# Mutating a minibinder against an SCP2 sterol-binding domain

Our target is an SCP2 sterol-binding domain-containing protein from Actinomycetota.

Target sequence: MGVKFLSEEWAASVQAALNANEAFRSQATSTTASVQQIVQGGPEGEQRYWFKLEGAEAHLGTGDAQGPVDATITQDYETAVGLMKNEVSGMAAYMSGKLRVSGDLMKLMQLQGVLAQMPVALKDLEVDY

Starting binder: SPEAERQLLAEAAVIIAPGAGRPIDEEEEEEFLDFLRRRFREAGVSPEREEELIRRVEEMLRRVRELQ

This is the structural model for those sequences.
Amino acid sequence: MGVKFLSEEWAASVQAALNANEAFRSQATSTTASVQQIVQGGPEGEQRYWFKLEGAEAHLGTGDAQGPVDATITQDYETAVGLMKNEVSGMAAYMSGKLRVSGDLMKLMQLQGVLAQMPVALKDLEVDY
Amino acid sequence: SPEAERQLLAEAAVIIAPGAGRPIDEEEEEEFLDFLRRRFREAGVSPEREEELIRRVEEMLRRVRELQ
């Protein structure tokens, strides 16, 4: 019934949900970002997706981001699922080395307001893991 | 080095962002702060600078808690 995690349908559904949320868009107004996500060890092996924030809109797709990337986030599948389901803390994953972040992280510090609204915007999205 | 400091602070800011997984309790917060102290020391950060950087992280954590 839900969208398959990390699929093209999932990426499109996340994009639509974020852009429909007024609070998310309010936080996104003057910010740009390009983030590459790499999820390893899942049922289909390594899967990649990208997130871009531009023009007060979220853009998501599978595979590799085109153009410059501000940051890359790498994690295993179990960690990615746990974070999406609010079962794992990002701090614990980071401290144990299961989630790694690299790139221009000063840019990412500017995204905290946007990141705060993502779980709220996505709360009703049904995802098949 | 100043670059290592900036990298660690930026990593912390991303990880403590509101909605980055389940919220943490006070004990988990202390564990995270201790982890960062060790990382700063390993990067050669002076005790005085370490205290300053930890205060900045604590401030970020307080702001996140206020949003939750």

Every structure and binding effect we discuss is computed; nothing has been measured.

## F32->E

The F32->E variant is predicted to engage the target far less strongly than the starting binder, which remains our working design. F32, on the binder's second helix, lies against target M91, Y94 and M95. With glutamate there, the binder cannot be placed reliably. A charge probably suits this greasy patch poorly.

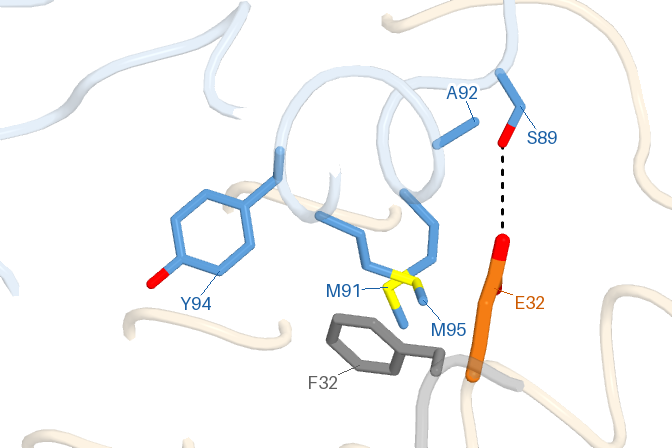
F32->E near target M91, Y94 and M95, with the old side chain gray, the new one orange and target residues blue. These views use one predicted model apiece and draw its polar contacts as dashes; the text counts only contacts that most of the models share.

## E11->F/F35->Y/L61->E

In predicted binding, E11->F/F35->Y/L61->E makes the binder inferior to the working design. Originally, E11 on the first helix hydrogen-bonds to target Y94, F35 on the second touches target Y94 and M95, and L61 on the third meets target M91. Phenylalanine cannot make that hydrogen bond, and glutamate brings charge near methionine, but without a dependable structure either explanation is a guess.

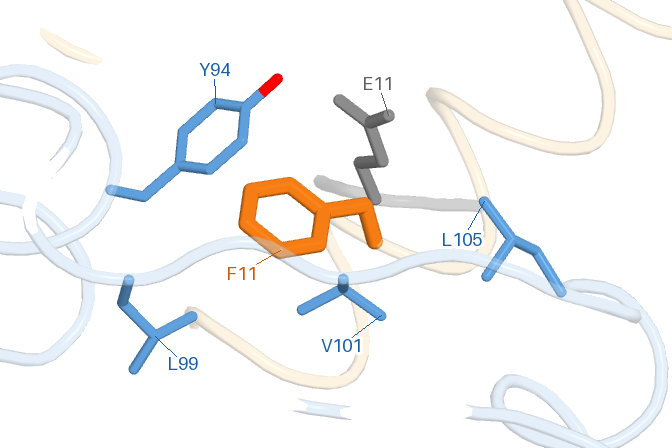
E11->F beside target Y94, L99, V101 and L105.

## V14->F/F32->M

Relative to the working design, V14->F/F32->M makes the modelled interaction weaker. The binder's V14, on the first helix, fits against target V101 and L108. A ring might crowd that spot, while methionine removes the aromatic face at binder position 32. The new arrangement is uncertain, and we cannot separate the effects.

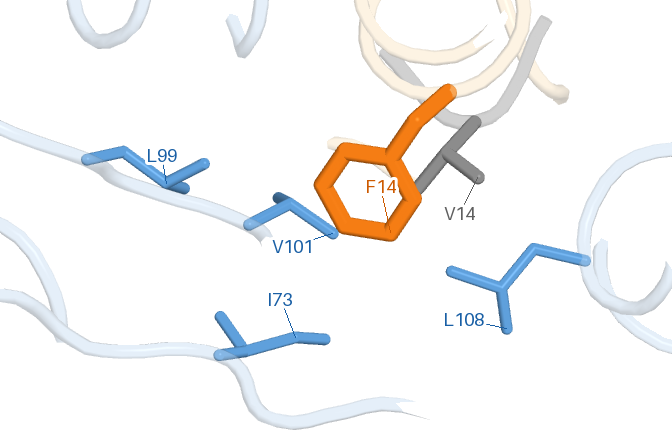
V14->F among target I73, L99, V101 and L108.

## G19->F

The predicted effect of G19->F is improved target engagement, so this becomes our working design. Glycine in the binder's loop only grazes target L115 and P119, whereas phenylalanine reaches L83 and G90, plausibly burying more nonpolar surface. The loop loses backbone hydrogen bonds to target G90 and V88. Meanwhile, binder E28 gains a hydrogen bond to target S89 and contact with M91, so the benefit may extend beyond the ring.

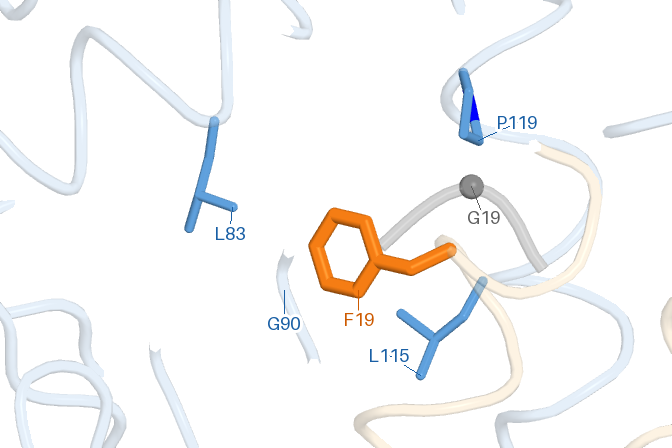
G19->F with target L83, G90, L115 and P119.

## E11->H/E28->D/L67->V

The E11->H/E28->D/L67->V variant is expected to bind less strongly than the working design. Histidine keeps the hydrogen bond to target Y94 and adds one to the V101 backbone. The shorter aspartate, however, loses the bond to target S89 and most contact with M91, which may outweigh that gain. Binder position 67 stays peripheral.

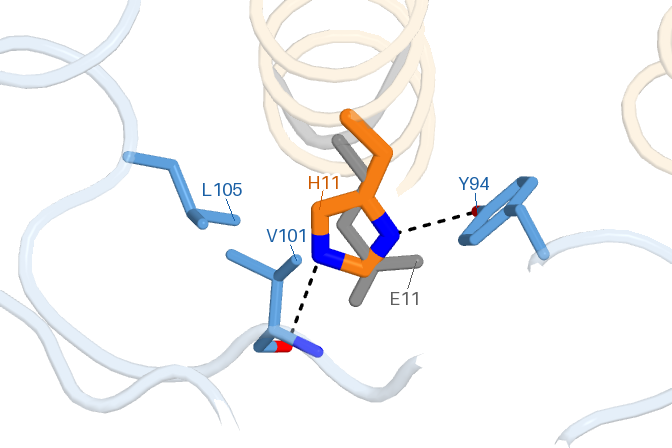
E11->H beside target Y94, V101 and L105.

## P18->I/M60->S

For binding, P18->I/M60->S is predicted to leave the binder inferior to the working design. In the loop, proline rests on target L115, while isoleucine only brushes P119. Serine, on the third helix, gains a hydrogen bond to target Q112, but binder E28 and E31 lose their packing against target M91 and M95. Perhaps the new bond cannot repay those losses.

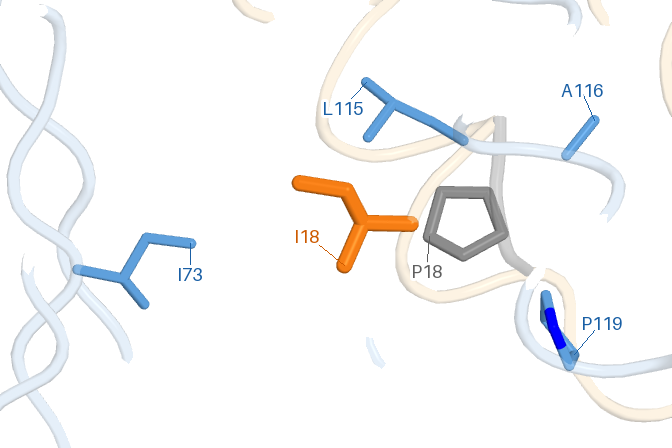
P18->I near target I73, L115, A116 and P119.

## F32->W/L36->Y/L67->N

Against the working design, F32->W/L36->Y/L67->N makes the computed interaction much weaker. Tryptophan still covers target M91, Y94 and M95, tyrosine skims Y94 as leucine does, and asparagine gives up only marginal contacts. The larger rings may fit awkwardly, but the contacts do not explain so large a drop.

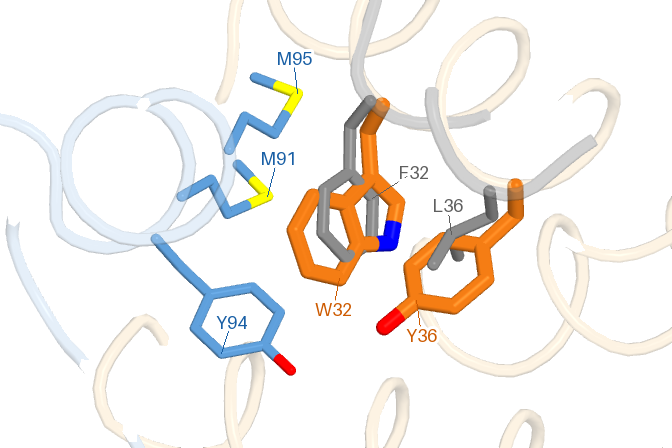
F32->W/L36->Y facing target M91, Y94 and M95.

## E28->S/E31->Y

With E28->S/E31->Y, predicted engagement is sharply reduced relative to the working design. These second-helix glutamates both meet the target: E28 hydrogen-bonds to target S89 and touches M91, and E31 leans on target M95. Serine may be too short or tyrosine too bulky, though no trustworthy complex emerges to tell us.

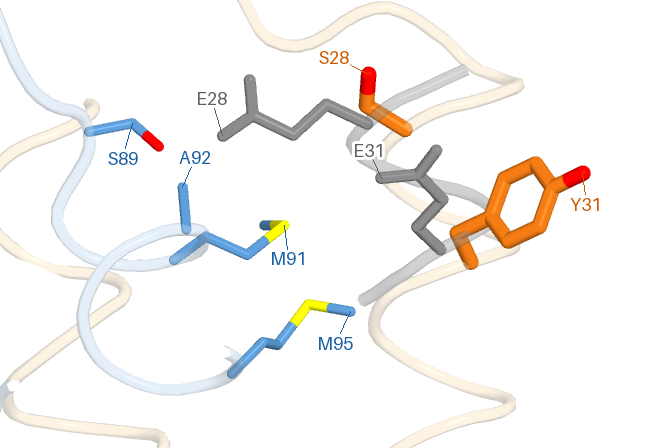
E28->S/E31->Y near target S89, M91, A92 and M95.

## R6->L/L8->V/A17->H

The R6->L/L8->V/A17->H variant is modelled as engaging far less strongly than the working design. On the binder's first helix, positions 6 and 8 hardly reach the target, but A17 sits against target Q112 and L115. Histidine keeps those neighbours and adds A116, while binder F19 leaves target L83 and binder E28 loses its bond to target S89. Extra bulk may be shifting the binder.

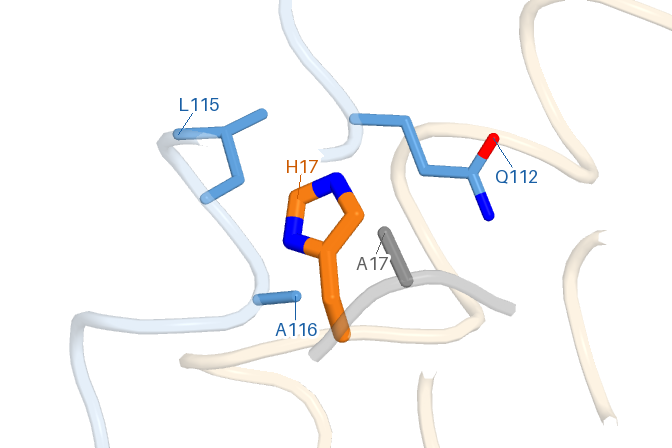
A17->H beside target Q112, L115 and A116.

## I15->V/P18->I/R22->K

In predicted binding, I15->V/P18->I/R22->K makes the binder far superior to the working design, and we carry all three mutations forward. Valine, on the first helix, keeps target Y94 but releases M91 and L99, while binder I16 and L61 pick up target M91. In the loop, isoleucine makes only glancing contacts, and lysine trades arginine's hydrogen bond to target N86 for packing along N86, E87 and V88.

The smaller valine may let the helices settle differently, but no mutation is isolated. Notice that P18->I also appears in an earlier, weaker design, so its companions seem to matter.

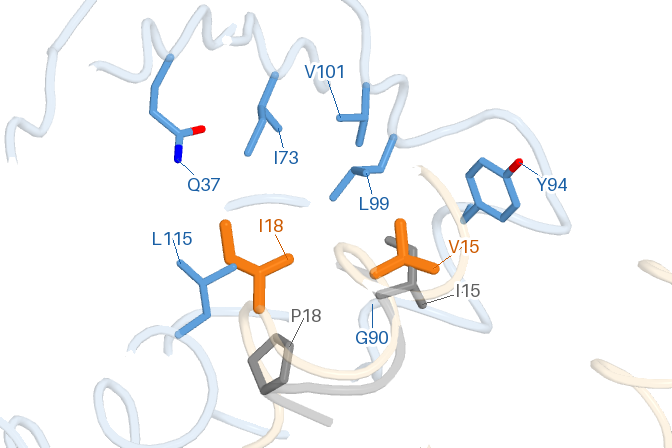
I15->V/P18->I among target I73, G90, Y94, L99 and L115.

## F32->L

Relative to our new working design, F32->L makes the predicted interaction far weaker. Leucine touches the same target residues, M91, Y94 and M95, yet binder A13 loses its backbone hydrogen bond to target Q112, and binder A17 leaves target A116. Hydrophobicity alone seems insufficient; phenylalanine's particular size and flat shape probably matter.

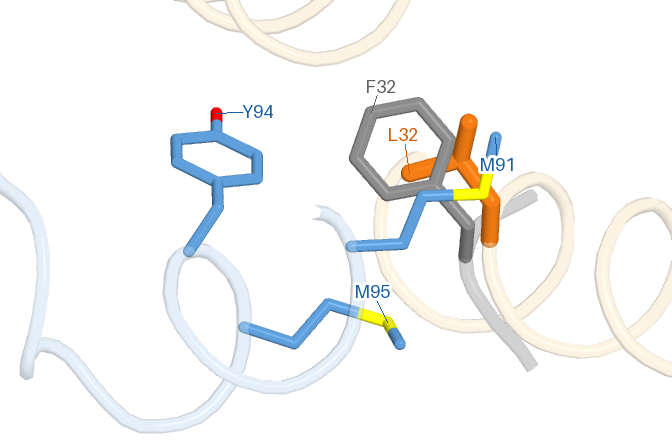
F32->L facing target M91, Y94 and M95.

## A20->G

The computed effect of A20->G is greatly reduced engagement compared with the working design. Neither loop residue makes much contact. Elsewhere, binder A13, I16 and A17 lose interactions with target Q112, M91 and A116, respectively. Glycine may loosen the loop and unsettle the neighbouring helix.

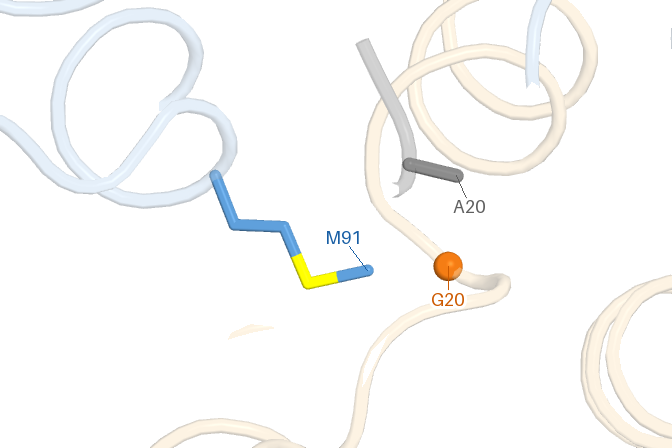
A20->G near target M91, with the old binder overlaid on the new pose.

## F19->P/K22->Y

The F19->P/K22->Y variant is predicted to bind less strongly than the working design. Proline gives up phenylalanine's contacts, now with target L83 and L99, and tyrosine abandons lysine's packing along target N86 to V88. Binder I18 gains target L83 and a backbone hydrogen bond with G90, apparently too little to compensate.

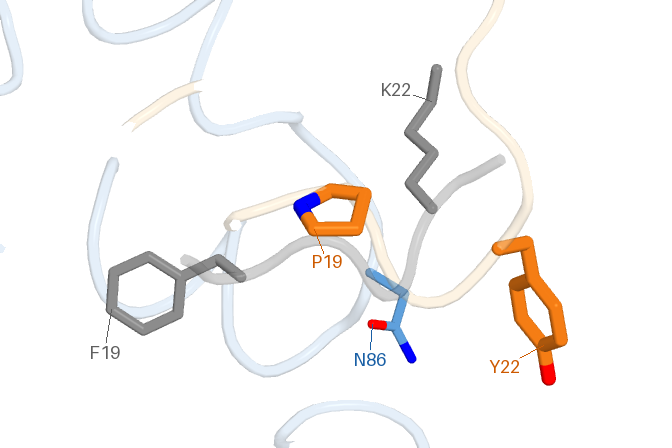
F19->P/K22->Y near target N86, with the old binder overlaid on the new pose.

## V15->M/I18->M/E28->L

In modelled binding, V15->M/I18->M/E28->L leaves the binder inferior to the working design. The methionines reach further, the first to target L99 and V101, the second to I73 and L115. Leucine touches target M91 and A92 but cannot hydrogen-bond to S89, and binder K22 slips off target N86 and E87. Those losses may outweigh the added nonpolar contact.

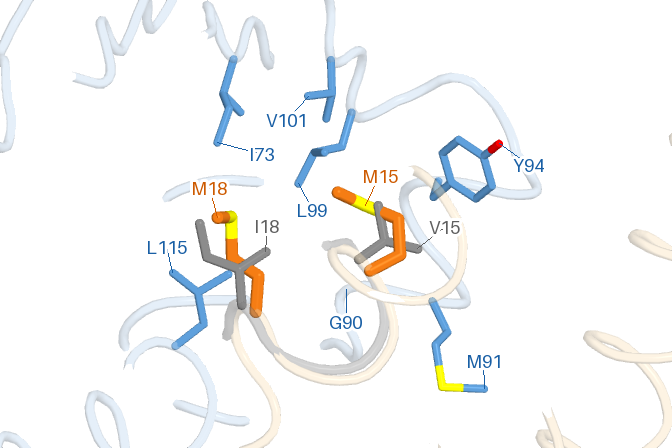
V15->M/I18->M among target I73, Y94, L99, V101 and L115.

## G21->L/F32->I

Compared with the working design, G21->L/F32->I makes the expected interaction far weaker, and the binder's placement becomes uncertain. Its G21 scarcely meets the target, though it may permit a loop shape that leucine resists. Isoleucine removes the ring facing target M91, Y94 and M95, a likely cost given the earlier single mutations.

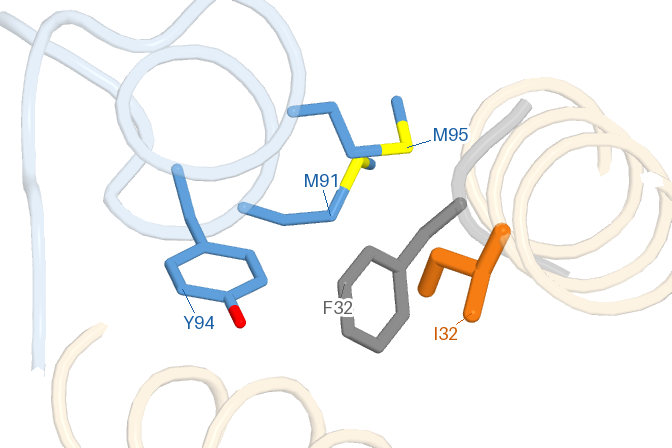
F32->I facing target M91, Y94 and M95.

## F19->G/I24->V

With F19->G/I24->V, predicted engagement improves on the working design, and we keep both mutations. In the loop, glycine surrenders packing on target L83 and L99, and valine lets go of M91. Neighbours step in: binder V15 reaches target L99, and binder I18 gains target L83 and a backbone hydrogen bond with G90. The ring that helped earlier may be dispensable once I18 can fill that space, although the valine's contribution is unresolved.

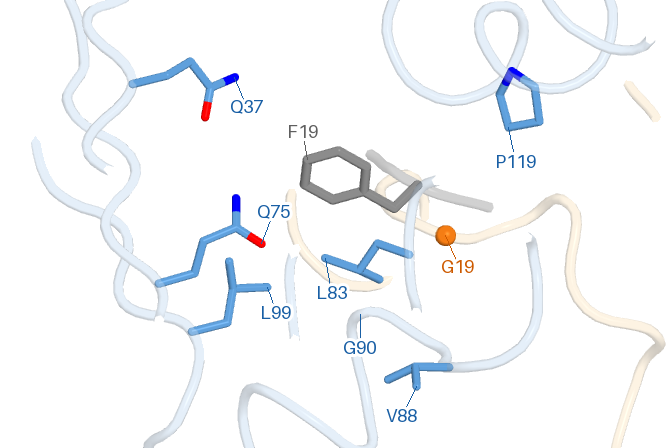
F19->G near target L83, V88, G90 and L99.

## What this target wants

Our best design carries I15->V/P18->I/R22->K/I24->V, with position 19 back at glycine. It is predicted to bind far better than the start, through a confidently modelled interface.

Final sequence: SPEAERQLLAEAAVVIAIGAGKPVDEEEEEEFLDFLRRRFREAGVSPEREEELIRRVEEMLRRVRELQ

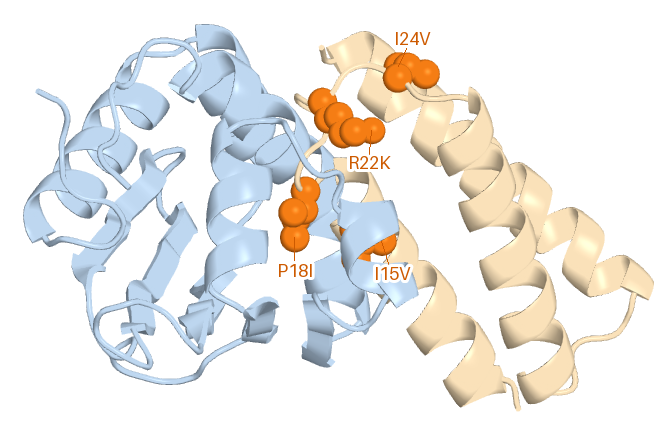
The final complex, with the target pale blue, the binder pale orange and side chains that differ from the start as orange spheres.

The predictions favor phenylalanine at binder position 32, covering target M91, Y94 and M95 alongside binder F35. Every design replacing F32 fares worse. On the first helix, they favor keeping compact A10, A13, V14 and A17 against the target surface spanning V101 to A116.

They also favor glutamates at binder positions 11 and 28, which hydrogen-bond to target Y94 and S89, though neither is tested alone. Around the loop, the preferred combination has V15 on target Y94 and L99, I18 among target I73, L83 and L99, and K22 along target N86 to S89.

What they discourage is glutamate or even leucine at binder position 32, glycine at 20 and, less certainly, bulk at 14 or 17. Fit appears to matter more than simply adding hydrophobic surface.